Reading mutations in a nanobody against a DUF559 protein

The surface this nanobody covers is a patch of helices, strands and loops on a DUF559 domain-containing protein from Pseudomonadota. It combines hydrophobic side chains, accessible backbone and several basic residues. Every structure and outcome here is a computed prediction, and none comes from an experiment.

Target sequence: MNQSTERARALRRHQTAAEATLWRVLRGRGLNGYKFRRQWPIDGFVADLACVEAGLVVEVDGATHGRPAEQRRDAERSAALARCGFEVLRVTNADVLRNLDGVRETILAAIERRVTL

Starting nanobody sequence: EVQLVESGGGLVQAGGSLRLSCVASGIIVSLTAMAWYRQPPGNERDWVATIVGENTDYADSVKGRFTVSRDNAKNTLYLQMNSLEPEDTATYYCWDFRRRIWGQGTLVTVSS

Predicted structure:
């Protein structure tokens, strides 16, 4: 279906813009000095953003869920990361683009729950 | 039942090298994300390095000098520390991300 293809293309454009927006505030230790990596390979997957110190992966997802096969693949990725002790935090494109401060606070809280003294 | 035991610490002169070991039981080191942290005297615990799968990452202060690795046959995590500096003086801990447990630590003292 041509409309389905156009929707998928539009979602990818928004996801790319949202990921780039979030990266701009995370790069250079911009969130309380924590180091983030972009497009970080892990266990056969590529994480959008990773704070390796915290064992935290941040994935920027669209508001619309994909097809069942895509959802199954996402679940497999999350399960694999959980088995090795990493957490996946998913944020939406809309939240990144329209509530970036809220996304930053959510990520920071997740990091601080996981960093152990 | 899960246990991490660090060893290999000691007194070393600046510029020297040490290799720390973390022997694990009750977990399989190759299947979990593992890390090294260190706690300098009178300070908070600092992240040093993480290994997950074939990927590693390091704190900026140790990059190029320290190498994290593991020996799956011995179920052991290693930290090779080269070009040691007095500011590397700390108790070093290994950490298992999945079980969220520490070992008891091994002290490294670097003298000038």
């Amino acid at each position: 279906m041509n409309q389905s293809t156009e929707r998928a293309r539009a979602l990818r454009r928004h996801q790319t813009a949202a990921e780039a927006t979030l990266w701009r505030v995370l790069r250079g230790r911009g969130l309380n000095g924590y180091k983030f990596r972009r497009q970080w390979p892990i266990d056969g997957f590529v994480a959008d953003l990773a704070c390796v110190e915290a064992g935290l992966v941040v994935e920027v997802d669209g508001a619309t869920h994909g097809r069942p096969a895509e959802q199954r693949r996402d679940a497999e990725r999350s399960a694999a990361l959980a088995r090795c002790g990493f957490e996946v935090l998913r944020v939406t494109n809309a939240d990144v683009l329209r509530n970036l401060d809220g996304v930053r606070e959510t990520i920071l809280a997740a990091i601080e729950r996981r960093v152990t003294l | 039942e899960v246990q991490l035991v660090e060893s290999g610490g000691g007194l070393v002169q600046a510029g020297g090298s040490l290799r720390l070991s973390c022997v694990a039981s009750g977990i399989i080191v190759s299947l979990t994300a593992m890390a090294w942290y260190r706690q300098p005297p009178g300070n908070e615990r600092d992240w040093v390095a993480t290994i997950v799968g074939e990927n590693t990452d390091y704190a900026d202060s140790v990059k190029g000098r320290f190498t994290v690795s593991r020996d799956n046959a011995k179920n052991t995590l290693y930290l090779q520390m080269n070009s040691l500096e007095p500011e590397d003086t700390a108790t070093y801990y290994c950490w298992d991300f999945r079980r969220r447990i520490w070992g008891q630590g091994t002290l490294v003292t670097v003298s000038s």

Residues are numbered sequentially along each chain, not by an antibody scheme. In the starting model, the binder's CDR1 meets the backbone of target C84, CDR2 lies against target W40, P41, I42 and F86, and CDR3 reaches from target G55 and G85 toward R114. Binder D57 and D60 pair with basic target residues. Each candidate is built on the running best, initially this starting design, and compared with it.

The first candidate, T32->A + A33->P, ranks far worse. In the starting binder, T32 hydrogen-bonds to the backbone of target C84, while A33 forms a backbone-to-backbone hydrogen bond with C84 and rests on target F86. The candidate has no reliable placement on the target. Proline lacks an amide hydrogen and restricts the chain, so it may disturb that backbone pairing, although the two mutations are not separated.

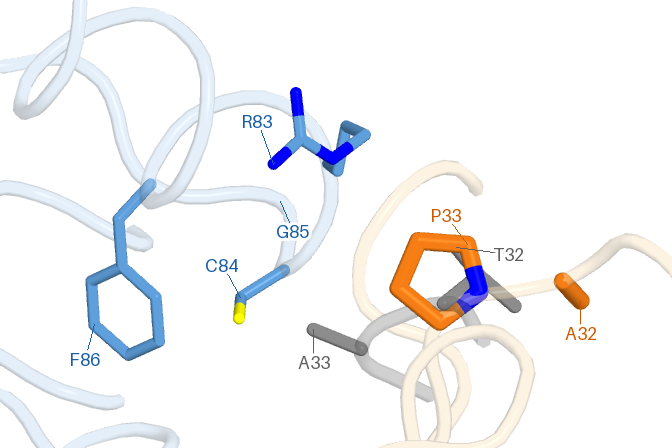
T32->A + A33->P near target R83, C84, G85 and F86, with old side chains gray, new ones orange and target residues blue. Each close-up shows one of several predicted models, with close polar atoms joined by dashes; the text goes by what most predictions agree on, which may be fewer bonds.

With F97->W, predicted affinity falls sharply. Binder F97, in CDR3, lies against target G55 and G85, where the absence of side chains lets a ring approach the backbone. Tryptophan is also flat and aromatic, yet the model finds no dependable pose, and the contacts do not explain why.

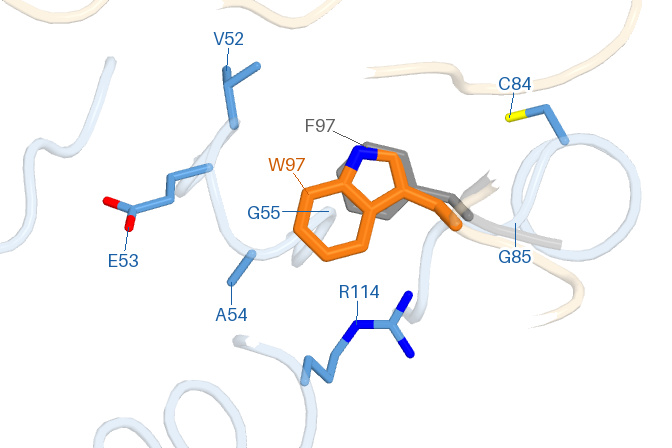
F97->W laid onto the earlier pose, near target G55, G85 and R114.

F97->E + R98->K is predicted to diminish binding greatly, and no convincing complex emerges. The binder trades its ring over the target glycines for a carboxylate, which is probably costly to bury. Binder R98 only grazes target R83, C84 and G85, and lysine keeps its charge, but its share of the loss is unknown.

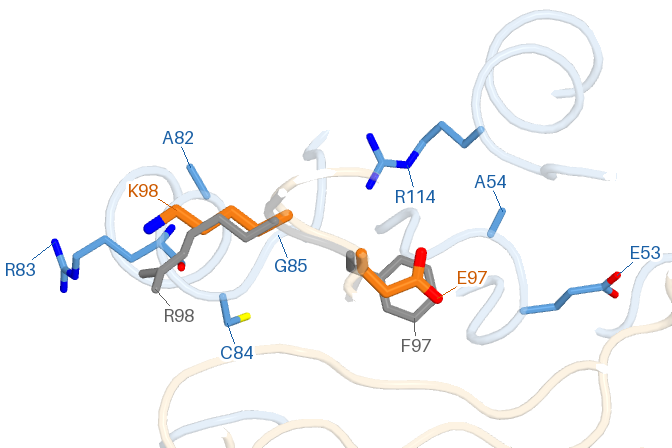
F97->E + R98->K laid onto the earlier pose, near target A54, R83, C84 and G85.

Next comes T32->I + R100->E, which ranks far worse and leaves the pose uncertain. Isoleucine replaces the binder's hydroxyl at target C84 with a bulkier, nonpolar group. Glutamate reverses the charge of binder R100, a CDR3 residue that hydrogen-bonds to the backbone of target R113 but sits near the like-charged R114.

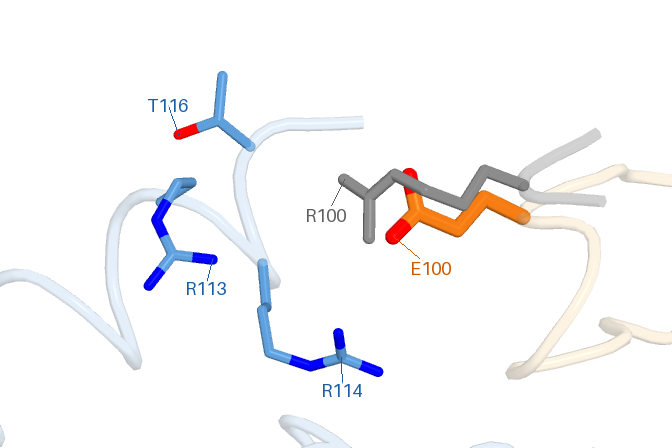
R100->E near target R113, R114 and T116.

R100->E alone leaves predicted affinity essentially unchanged. The bond to target R113 and the repulsion from R114 both disappear. Binder E100 instead leans on target L117, and binder W102 gains a hydrogen bond to the L117 backbone. These changes may offset one another, and they point to T32->I, alone or in combination, as the previous candidate's problem. The starting design remains the running best.

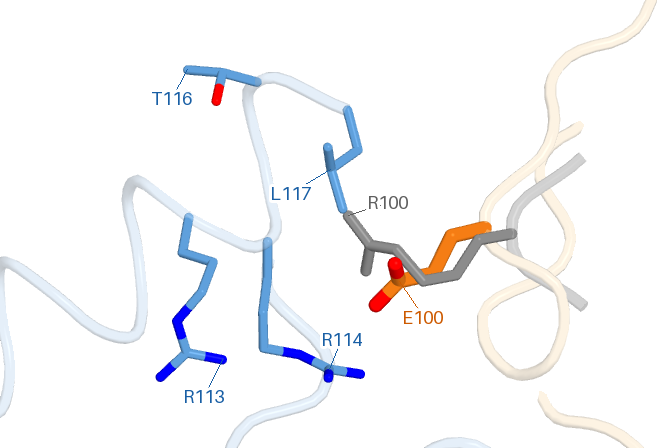
R100->E near target R113, R114, T116 and L117.

The candidate D57->S + F97->Y ranks worse, with no trustworthy pose. Binder D57, in CDR2, forms salt bridges with target K35 and R37 and touches target V52. Serine cannot supply that charge, while tyrosine adds a hydroxyl to the ring over the target glycines. Either could contribute.

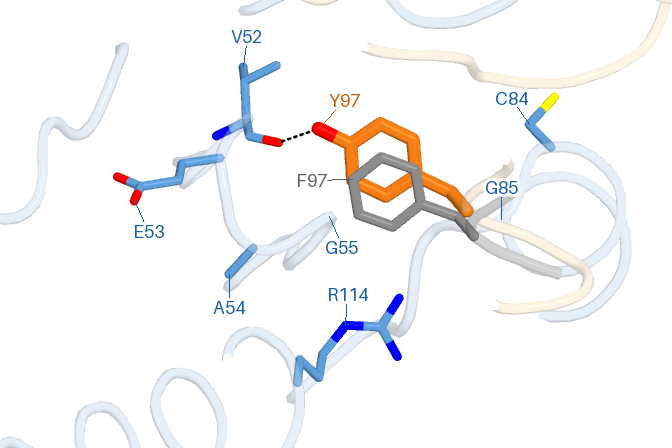
F97->Y near target E53, A54, G55 and G85.

Predicted affinity drops steeply for D57->S + R98->N, which also fails to settle on the target. The binder again loses the charge facing target K35 and R37, and its light touch near target R83 passes to a shorter, neutral residue. Serine at 57 is common to both losses, making it a suspect without isolating it.

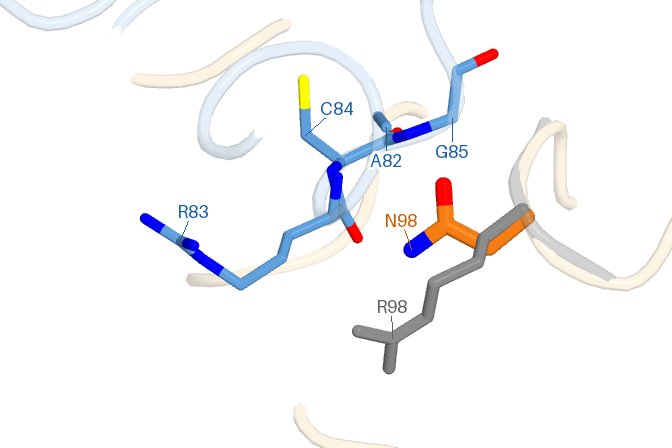
R98->N laid onto the earlier pose, near target A82, R83, C84 and G85.

N55->E + F97->L ranks far worse. Binder N55, in CDR2, fits against target W40 and P41 and hydrogen-bonds to the P41 backbone. Glutamate cannot donate such a bond from its side chain, and leucine at 97 offers the target glycines no flat face. Both are plausible costs, but the pose is too uncertain to show what replaces the old contacts.

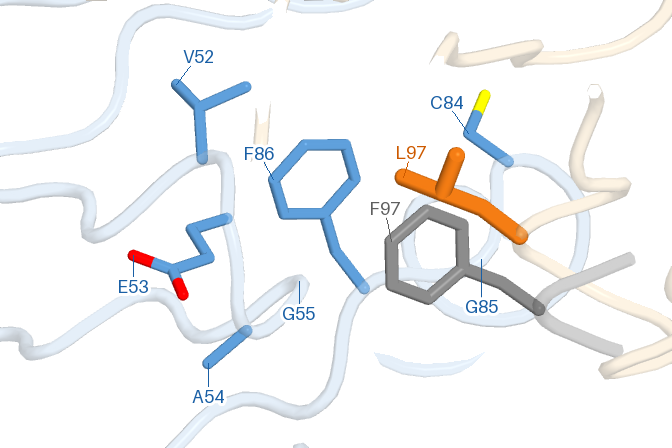
F97->L near target A54, G55, G85 and F86.

T32->V + R99->N is predicted to boost binding and becomes the running best. Binder V32 gives up the hydrogen bond to target C84 and only brushes R83 and C84, so that bond is evidently dispensable. Valine is close to threonine in shape, which may matter more. Binder position 99, in CDR3, has no lasting target contact before or after, while binder W102 now rests on target L117. Neither mutation can be credited separately.

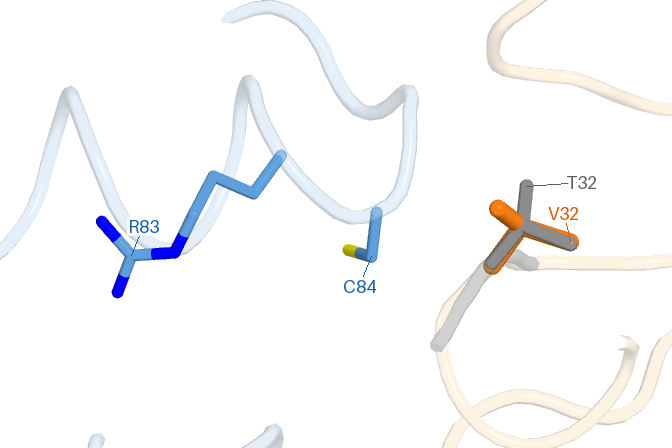
T32->V near target R83 and C84.

On this new background, D57->N ranks far worse and yields no credible pose. Asparagine nearly matches aspartate in shape but lacks the charge for salt bridges with target K35 and R37. Together with the serine candidates, this single mutation strongly suggests that the binder needs a negative charge here.

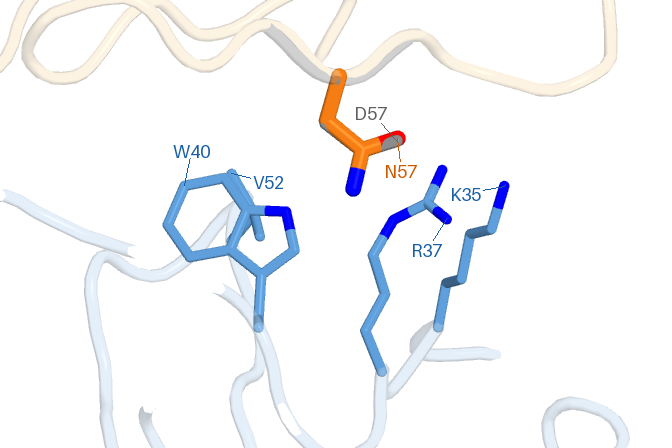
D57->N laid onto the earlier pose, near target K35, R37, W40 and V52.

F97->W, now made alongside V32 and N99, ranks about level with the running best. Binder F97 touches target E53, G55 and G85, whereas W97 covers A54, G55, G85 and R114. Binder Y37 gains contact with target L117, but binder R100 loses its bond to target R113. The mutation is not kept, though the contrast with its earlier result shows how much the surrounding sequence can matter.

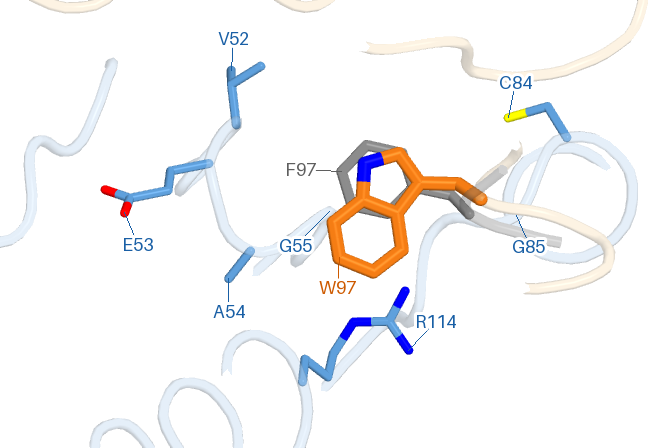
F97->W near target E53, A54, G55, G85 and R114.

With L31->E, predicted affinity rises, and the mutation joins the running best. This CDR1 residue of the binder only skims target R83 and C84, whether leucine or glutamate, so direct contacts do not explain the gain. An acid may suit an exposed position near a basic surface, but no salt bridge appears.

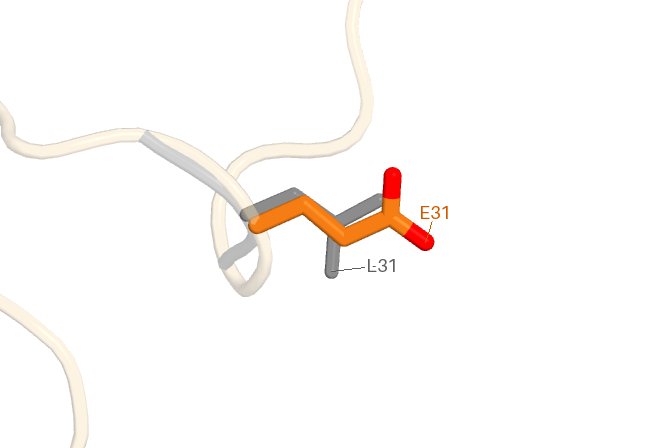
L31->E, with no target residue close enough to be drawn.

T50->W is predicted to diminish binding severely. Binder T50, in CDR2, sits against target V52, and with tryptophan the model no longer places the binder reliably. The likeliest reading is that the large ring does not fit the space that threonine fills.

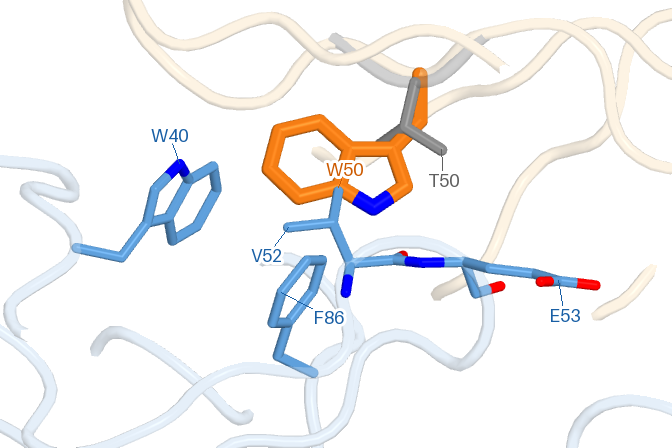
T50->W laid onto the earlier pose, near target W40, V52, E53 and F86.

E31->Q + T50->V ranks worse. Binder Q31 stays at the fringe of target R83 and C84, while V50 touches target W40 instead of target V52. Binder V52 loses target W40, binder D57 loses target V52, and binder D60 loses its salt bridge with target R29. A small change at 50 may shift its neighbours, although removing the charge at 31 could also count.

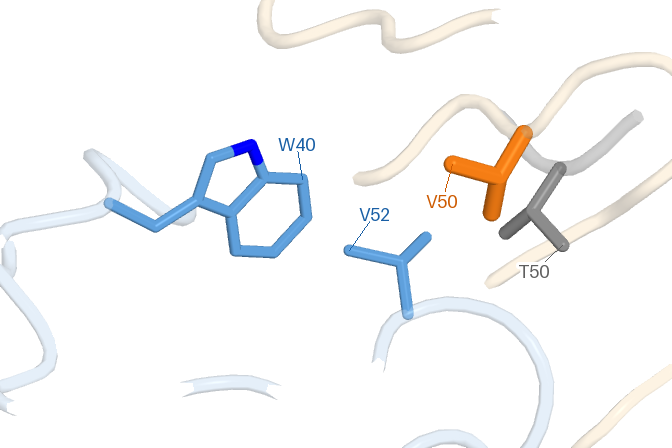
T50->V near target W40 and V52.

For E31->W + A33->F, predicted affinity falls a long way, and no pose is well supported. Binder A33 pairs with the backbone of target C84 and nestles against C84 and F86, so phenylalanine probably crowds a close approach. The simultaneous swap of the peripheral acid for a large ring prevents a firm assignment.

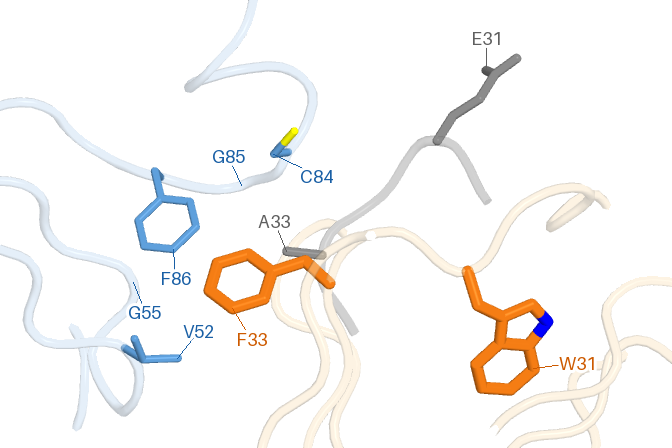
E31->W + A33->F near target V52, G55, C84, G85 and F86.

V52->T + R98->L ranks far worse. Binder V52 contacts target W40, I42, C84 and F86, but T52 retains only I42 and F86, suggesting that a hydroxyl suits this hydrophobic cluster poorly. Binder R98, which in the running best hydrogen-bonds to the backbone of target R83, becomes a leucine resting on target G85. Either loss could matter, and a new contact between binder R100 and target R114 does not make up for them.

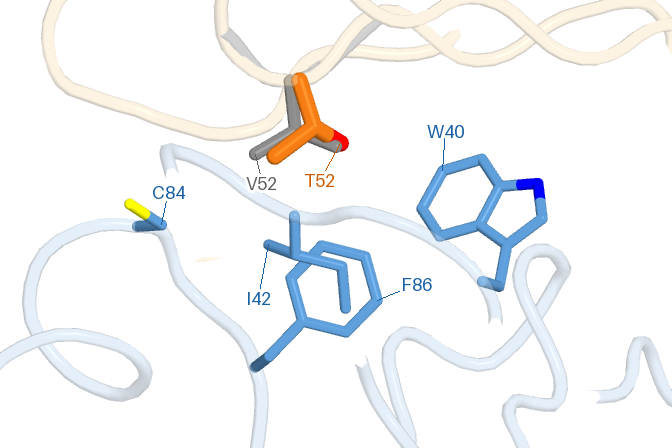
V52->T near target W40, I42, C84 and F86.

N55->L + R100->K is predicted to diminish binding. Binder L55 still lies on target W40 and P41 but cannot keep the hydrogen bond to P41, and binder K100 remains a positive charge near target R114. Binder R98 gains packing against target R83, while binder A33 loses its packing against target C84. The missing bond at 55 is a plausible cause, though it is not tested alone.

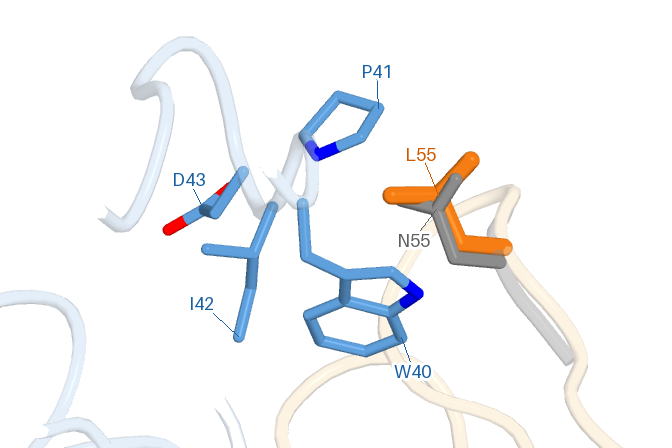
N55->L near target W40, P41, I42 and D43.

M34->I + F97->W ranks better and becomes the running best. Binder W97 keeps phenylalanine's contacts with target G55 and G85 and extends to A54, R114 and L117. Binder Y37 also gains target L117, and binder R98 packs against target R83. Position 34, in CDR1, makes no sustained target contact as either residue. Since tryptophan alone was neutral on an earlier background, I34 or the inherited E31 may help it indirectly.

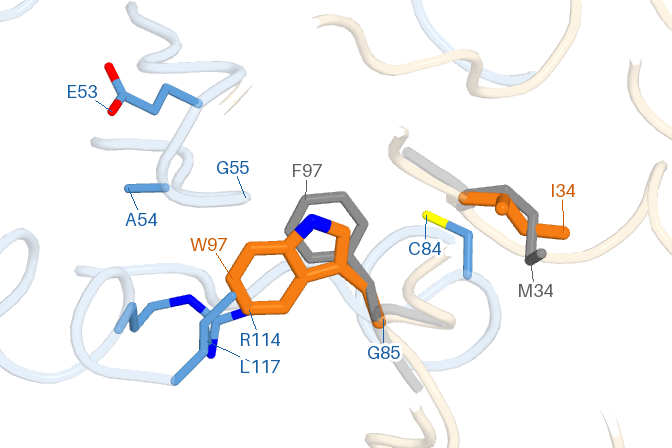
M34->I + F97->W near target A54, G55, G85, R114 and L117.

This design is the overall best, carrying L31->E + T32->V + M34->I + F97->W + R99->N. It ranks far better than the start, and its interface is modelled with confidence.

Final nanobody sequence: EVQLVESGGGLVQAGGSLRLSCVASGIIVSEVAIAWYRQPPGNERDWVATIVGENTDYADSVKGRFTVSRDNAKNTLYLQMNSLEPEDTATYYCWDWRNRIWGQGTLVTVSS

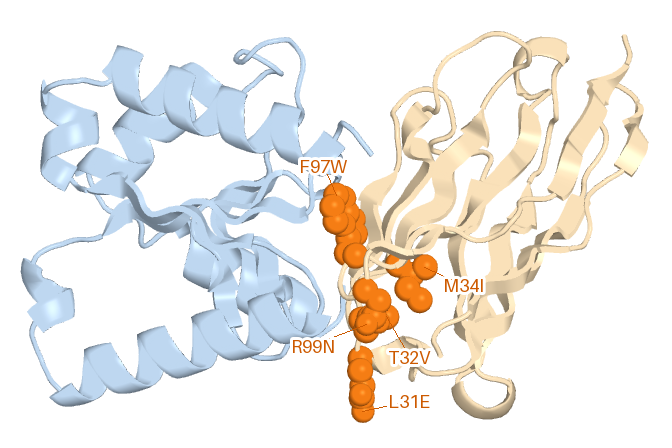
The final complex, with the target pale blue, the binder pale orange and side chains that differ from the start as orange spheres.

Against this target, the predictions favor a binder with a small A33 pairing with the backbone of target C84, a compact T50 against target V52, and a nonpolar residue at 52 against target I42, C84 and F86. They favor keeping binder N55 and R98 for their hydrogen bonds to the backbone of target P41 and R83, although these, like 33 and 52, were only changed in pairs. The clearest requirement is an acid at binder 57 facing target R37, with binder D60 pairing with target R29 nearby.

Binder 97 is best filled by an aromatic ring over target G55 and G85. In a suitable background, tryptophan also joins binder Y37, W95 and W102 around target L117. At the binder's edge, the predictions favor glutamate at 31, accept valine at 32 and tolerate charge reversal at 100. They argue against neutralizing 57, adding bulk at 50, placing proline or a large ring at 33, and giving up the aromatic ring at 97.